The target is a DUF2262 domain-containing protein from Bacteroidota, possibly a single domain of it.

Target sequence: MTIEPFGNIEYKKRDKEWFGLVDNICPDNKVELSISVDNIDQDLNEKIELVKKFAADYEVIVADLYDLAYKKYKDTEFEVTREEIEKMYFLTAVNLKADNRTWWLVLEPDFNVTSIYDHFLRFTMLDRKIIWANFDINTTA

Starting nanobody, numbered sequentially along the chain: QVQLVESGGALVQPGGSLRLSCAASGFDVYLSRMRWYRQAPGKEREWVAGMDRESGGTSYEDSVKGRFTISRDDARNTVYLQMNSLKPEDTAVYYCNVLRFDEYWGQGTQVTVSS

Co-folded model of the target and the binder:
């Protein structure tokens, strides 16, 4: 199905989600959009409006994510400026959970910055507040 | 749900070639950033190569550039790593990886380059 202004999404029965690689979530790249549902017959209109509102609020939301990333890397061997964090990480995946309040968000490193190639930043947002974050910055795992 | 199964690891001579496969299920490889990692005994796991979503391109760790090629067969939902001009230092367990909201790893496949 096509959802304006984002693009094509397909139902994934196994995961109970509508999934697609879409435009217009953020200005710089396509985003993996996942909309979790209870079943295929659930109306998506409210959920699509929530995604539109997320996209309209993108700058404010992502600023909070970058602030957390900056704090995590500060005083480590990976420390860079707050401005450099914004050039190194991009929102690549967004999941609106079935409750219409919880979001899973992923920042991935720029594909060409090999010094941080496995430093993924994962977040849970509830009602526009980041309630959990996982920063896998340890390449020595 | 998400599963990754690597295969094709073998014992090869220096200068030899090998193709690794990563069969994926529970998601579409075409819509995901797919990665190969390797881990030599007693060493940290290191990134080797990546493939962006759709036709977005490829990236390689410097020591494998020009020797390794990542590719994808969307119909088989499978990612490949073509390894040419193999060296003893390429000896490792090779893993394929995807991040969708959790990080997923395959079981690995052993590559041994022995002179």

All structures and binding effects here are model predictions, and experiments might show something different.

What does G50D/S59E/E103T do to the nanobody? It is predicted to impair binding severely, leaving no reliable pose. In the parent sequence, CDR2 residue G50 grazes target F111, S59 packs against F111 and hydrogen-bonds to its backbone, and CDR3 residue E103 rests on target F120. Two new acids may be unwelcome beside an aromatic ring.

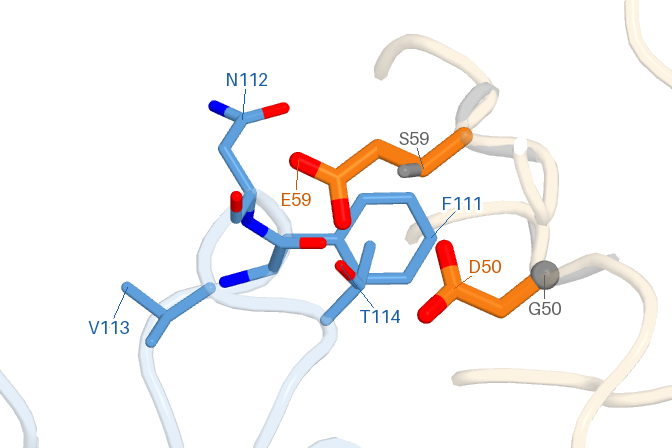
Binder S59E and G50D near target F111 and T114, overlaid on the parent pose, with old side chains gray, new ones orange and target residues blue. These views use one predicted model apiece and draw its polar contacts as dashes; the text counts only contacts that most of the models share.

How does S32N/E54I/T58V fare? Binding is predicted to be greatly impaired, and the placement becomes uncertain. Binder S32 and T58 only brush target E32 and F111, respectively, while E54 lies against target L21. These modest contacts do not explain the loss.

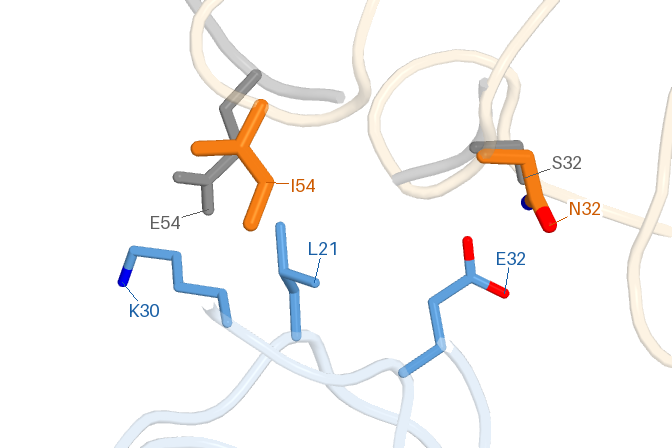
Binder E54I and S32N on the parent pose, with target L21, K30 and E32.

What happens with R53L/E54N/N97S? This round is predicted to impair binding, with no dependable pose. Binder R53 forms a salt bridge with target E32 and hydrogen-bonds to the backbone of K30 and T92, which a leucine side chain cannot do. E54's contact with target L21 may also matter, whereas N97 has no steady partner.

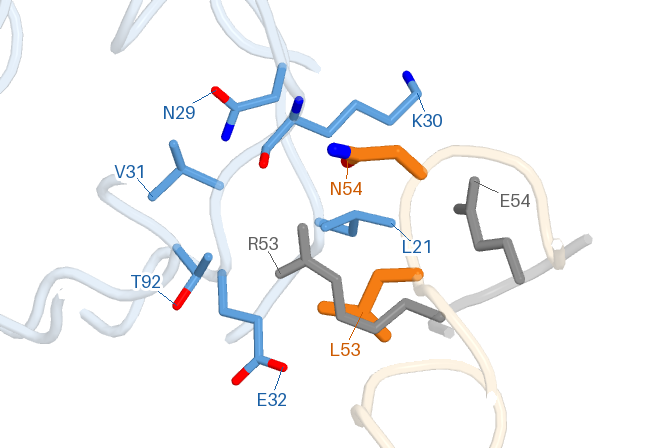
Binder R53L and E54N beside target L21, K30, E32 and T92.

And L31F/M51I/R53K? The combination is predicted to impair binding sharply, and no clear complex emerges. Lysine keeps the charge of binder R53 but offers fewer hydrogen bonds. The other mutations enlarge L31, which sits on target F19, and reshape M51 at the edge of target F111, so the cause is unresolved.

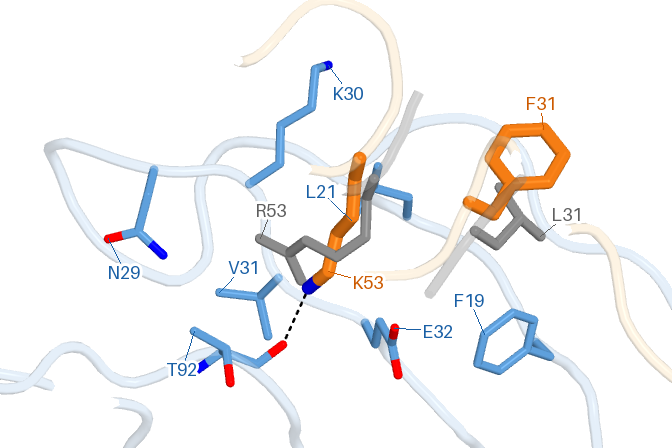
Binder R53K and L31F near target F19, L21 and E32.

What follows from R35I/G50V/L99F? It is predicted to improve binding greatly, and the variant becomes the parent sequence. In CDR1, position 35 gives up a salt bridge with target E108 and contact with F120 to lie against D118. V50 reaches both F111 and Y117 on the target. In CDR3, F99 keeps leucine's contact with target F120 and trades E108 for V106 and R122.

The pose also shifts. Binder R33 gains contact with target F120 and a hydrogen bond to the Y117 backbone, and framework Y37 hydrogen-bonds to target D118. Binder R53 loses its backbone partners and target L21, but now bridges E32 and E108. Better hydrophobic packing plausibly contributes, though no single mutation can be credited.

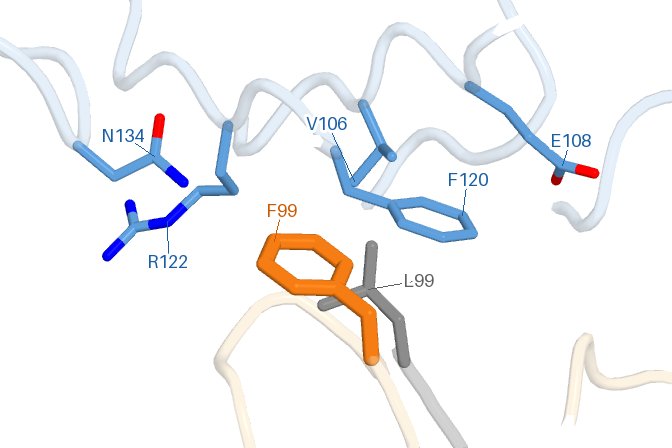
Binder L99F among target V106, E108, F120 and R122.

Where does G26S/L31M/R33F lead? It is predicted to impair binding heavily, with no settled pose. Binder G26 and L31 make little or no contact, but R33 pairs with target E108, hydrogen-bonds to the backbone of P109 and Y117, and packs among aromatic rings. Phenylalanine cannot supply those polar links, making it the likeliest culprit.

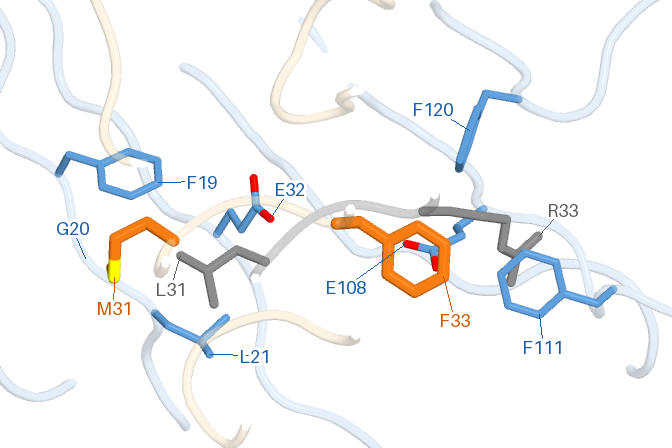
Binder R33F and L31M with target L21, E108, F111 and F120.

What about S59L/F99W/F101M? Binding is predicted to be badly impaired, and docking is uncertain. Binder F101 fills a largely hydrophobic patch formed by target A93, V94, N95, W104 and V106, where flexible methionine may fit less well. Tryptophan at 99 and leucine at 59 also add bulk to existing contacts.

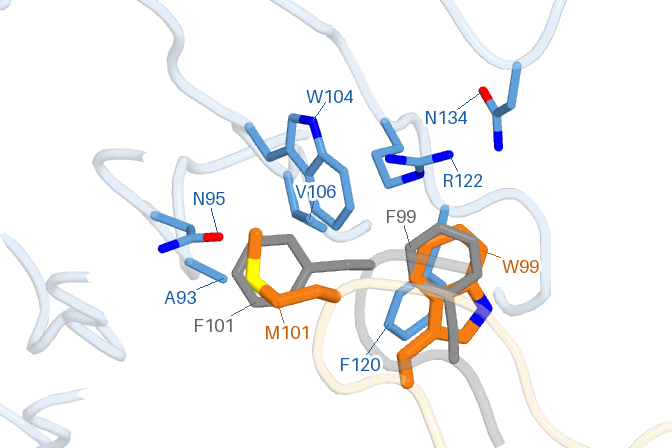
Binder F101M and F99W near target W104, V106, F120 and R122.

How does the interface respond to R53S/G57H/F101D? These mutations are predicted to impair binding strongly, without a credible pose. Serine cannot make binder R53's salt bridges, and aspartate brings charge to F101's hydrophobic patch. Histidine adds a ring where G57 skims target F111.

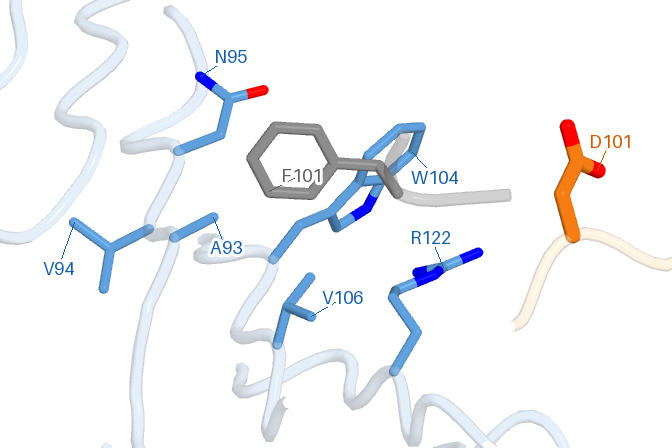
Binder F101D on the parent pose, with target A93, W104 and V106.

What is the effect of Y30R/V50G/D102G? It is predicted to impair binding substantially, and the placement is unreliable. The glycines remove the binder side chains that meet target F111 and Y117 (V50) and form a salt bridge with target R122 (D102). Either loss could matter, while binder Y30 has no stable contact to lose.

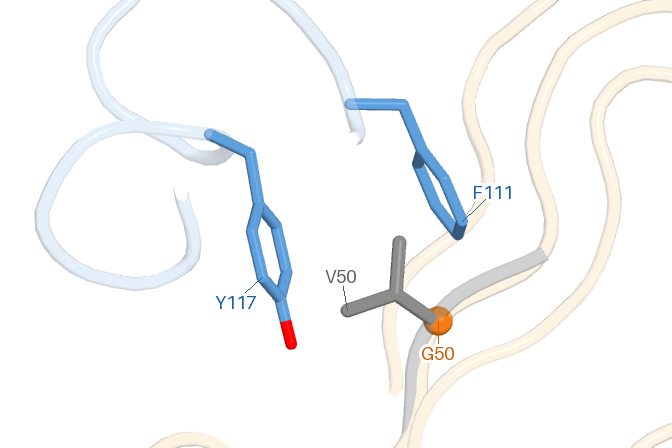
Binder V50G on the parent pose, beside target F111 and Y117.

What comes of D52E/S59T/F99L? Binding is predicted to be severely impaired, with no convincing complex. Binder D52 touches target F111 near the like-charged E108, so a longer acid might increase repulsion. Leucine gives up F99's broad ring against target V106, F120 and R122, and threonine adds a methyl group near F111 and Y117.

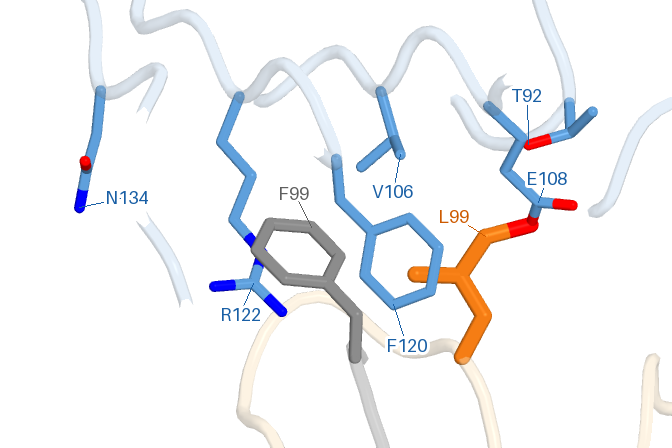
Binder F99L with target V106, F120 and R122.

How does V50K/G57M/S59L compare? It is predicted to impair binding greatly, although a pose is retained. Binder K50 gains a salt bridge with target D118 and a hydrogen bond to the F111 backbone, and M57 settles against F111. However, positions 50 and 59 both lose target Y117, binder R33 loses its bond to that backbone, and I35 and Y37 release target D118. New contacts with target F19 and L21 apparently do not compensate.

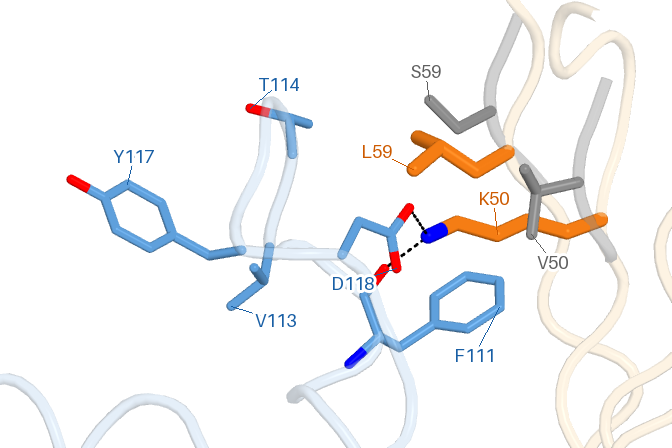
Binder V50K and S59L around target F111, Y117 and D118.

What does L31G/R53Y/G57S bring? The round is predicted to impair binding sharply, leaving the pose undefined. Binder L31 and G57 are peripheral, so suspicion falls on R53, whose charge pairing with target E32 and E108 is beyond tyrosine.

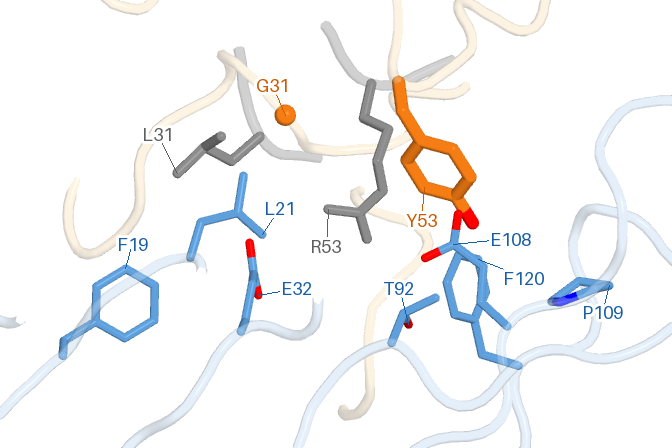
Binder R53Y and L31G on the parent pose, near target L21, E32 and E108.

And D52A/R100T/F101M? Binding is predicted to be heavily impaired, with no trustworthy placement. Alanine removes the binder's acid near target E108, but threonine forfeits R100's salt bridge with target E32 and methionine replaces the F101 ring. Any relief from repulsion seems to be outweighed.

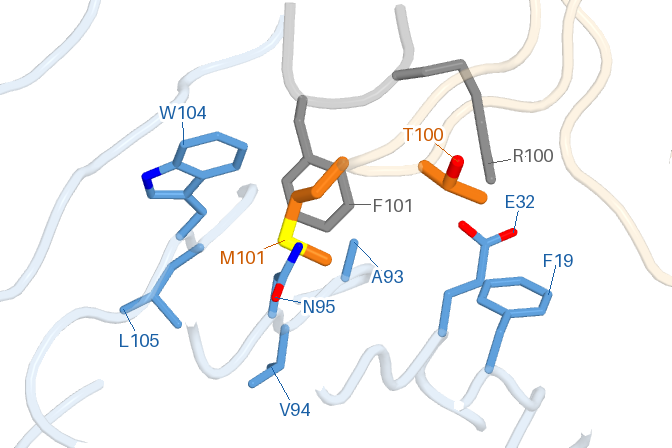
Binder F101M and R100T near target E32, A93 and W104.

How does R33F/R53M/F99Y turn out? It is predicted to impair binding drastically, and no firm pose appears. Both binder arginines that pair with target E108 disappear, probably leaving that acid poorly satisfied. Tyrosine also adds a hydroxyl to the ring lying against target V106 and F120.

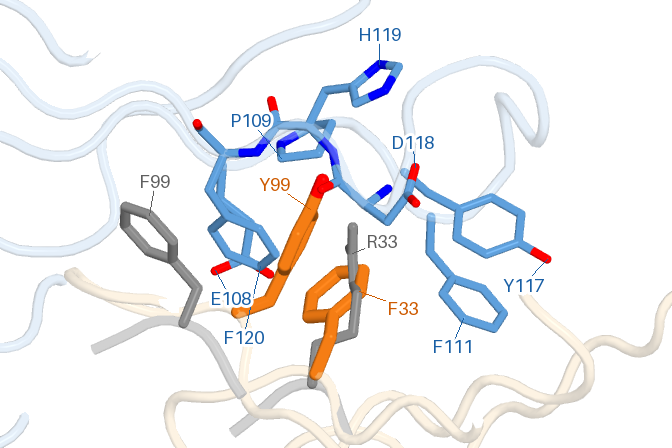
Binder R33F and F99Y on the parent pose, with target E108, Y117 and F120.

What happens with V50A/T58I/S59T? It is predicted to improve binding, and this variant is carried forward as the parent sequence. Binder A50 and T59 keep their contacts with target F111 and Y117, I58 still only grazes F111, and R53 loses target E32 while keeping E108. The contacts do not explain the gain, though shrinking position 50 might make room for threonine at 59.

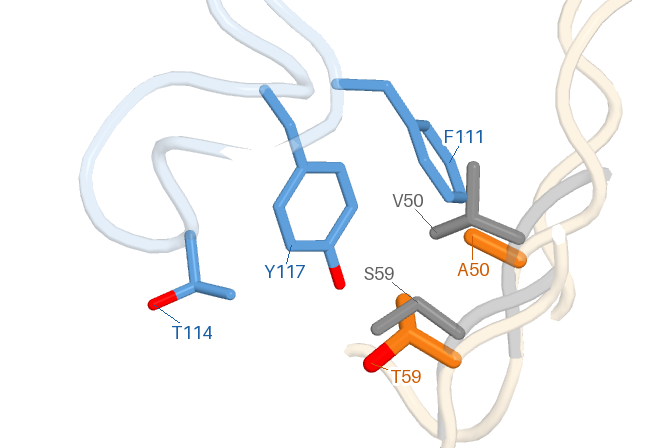
Binder S59T and V50A beside target F111, T114 and Y117.

What does D52A/R53Y/F101N do? Binding is predicted to be strongly impaired, and the pose is uncertain. Binder R53's salt bridge with target E108 is no longer possible, and polar asparagine probably suits target W104 and V106 poorly. Trimming binder D52 beside target F111 may add to the cost.

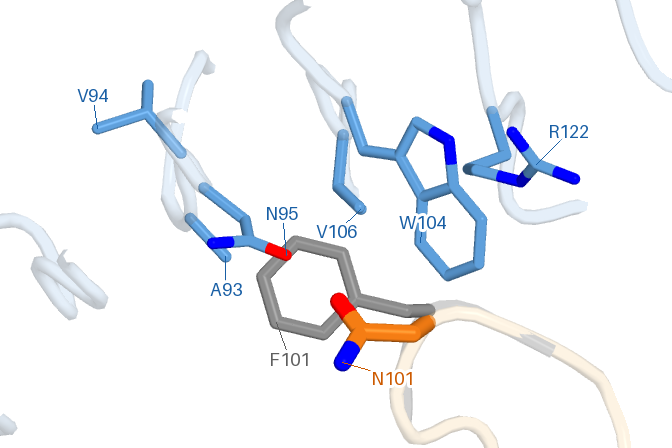
Binder F101N on the parent pose, among target A93, W104 and V106.

How about D52E/R53Y/I58A? This set is predicted to impair binding severely, with no reliable docking. The binder loses a positive charge beside target E108 while lengthening a negative one, a plausibly unfavorable pairing. I58 has only a glancing contact with target F111 to give up.

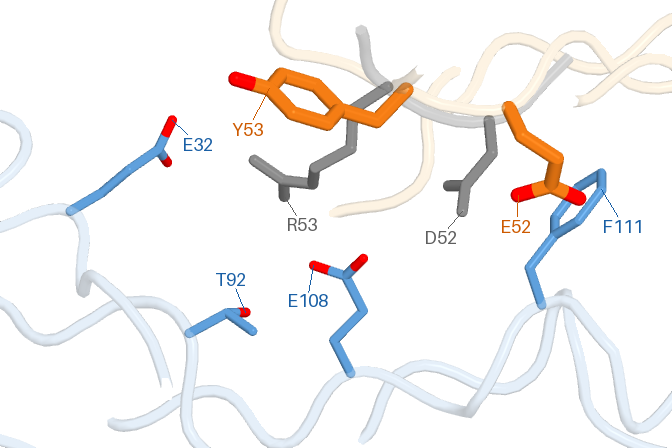
Binder R53Y and D52E on the parent pose, near target E108 and F111.

Where does M51R/G57T/F101M leave the design? It is predicted to impair binding greatly, again without a clear pose. Binder M51 and G57 hardly meet target F111, although mutating them could disturb CDR2 itself. Losing the F101 ring is a recurring suspect, but is never tested alone.

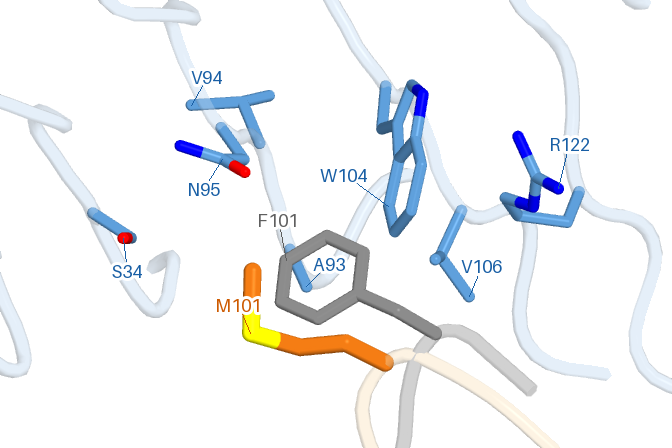
Binder F101M on the parent pose, with target A93, N95, W104 and V106.

The best design carries R35I/G50A/T58I/S59T/L99F. It is predicted to bind far better than the start, with moderate confidence in its interface.

Final sequence: QVQLVESGGALVQPGGSLRLSCAASGFDVYLSRMIWYRQAPGKEREWVAAMDRESGGITYEDSVKGRFTISRDDARNTVYLQMNSLKPEDTAVYYCNVFRFDEYWGQGTQVTVSS

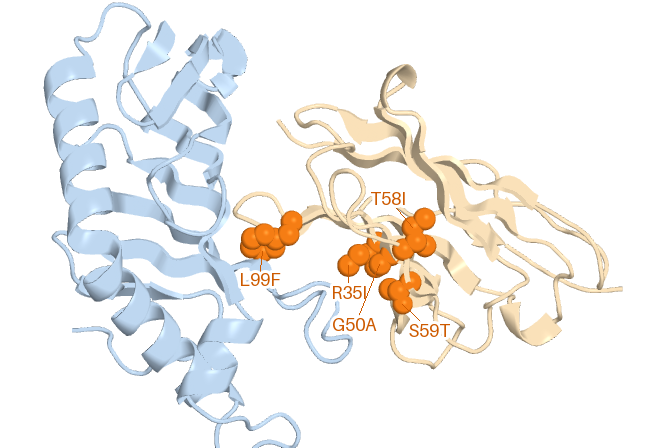
The final complex, with the target pale blue, the binder pale orange and side chains that differ from the start as orange spheres.

The predictions favor phenylalanine at binder 101 against target A93, V94, N95, W104 and V106, and at binder 99 against target V106, F120 and R122. They favor arginines at binder 33 and 53 facing target E108, and at 100 facing target E32. Around target F111 and Y117, compact side chains suit the binder: alanine or valine at 50 and serine or threonine at 59, alongside W47. Binder I35 and Y37 complete this surface by packing against and hydrogen-bonding to target D118, respectively.

The predictions argue against charge or glycine at binder 50, long side chains at 59, and replacing those phenylalanines or arginines. Even D52, despite its like-charged neighbor, is not replaced in any improved design. Because every round combines mutations, these preferences for individual positions remain inferences.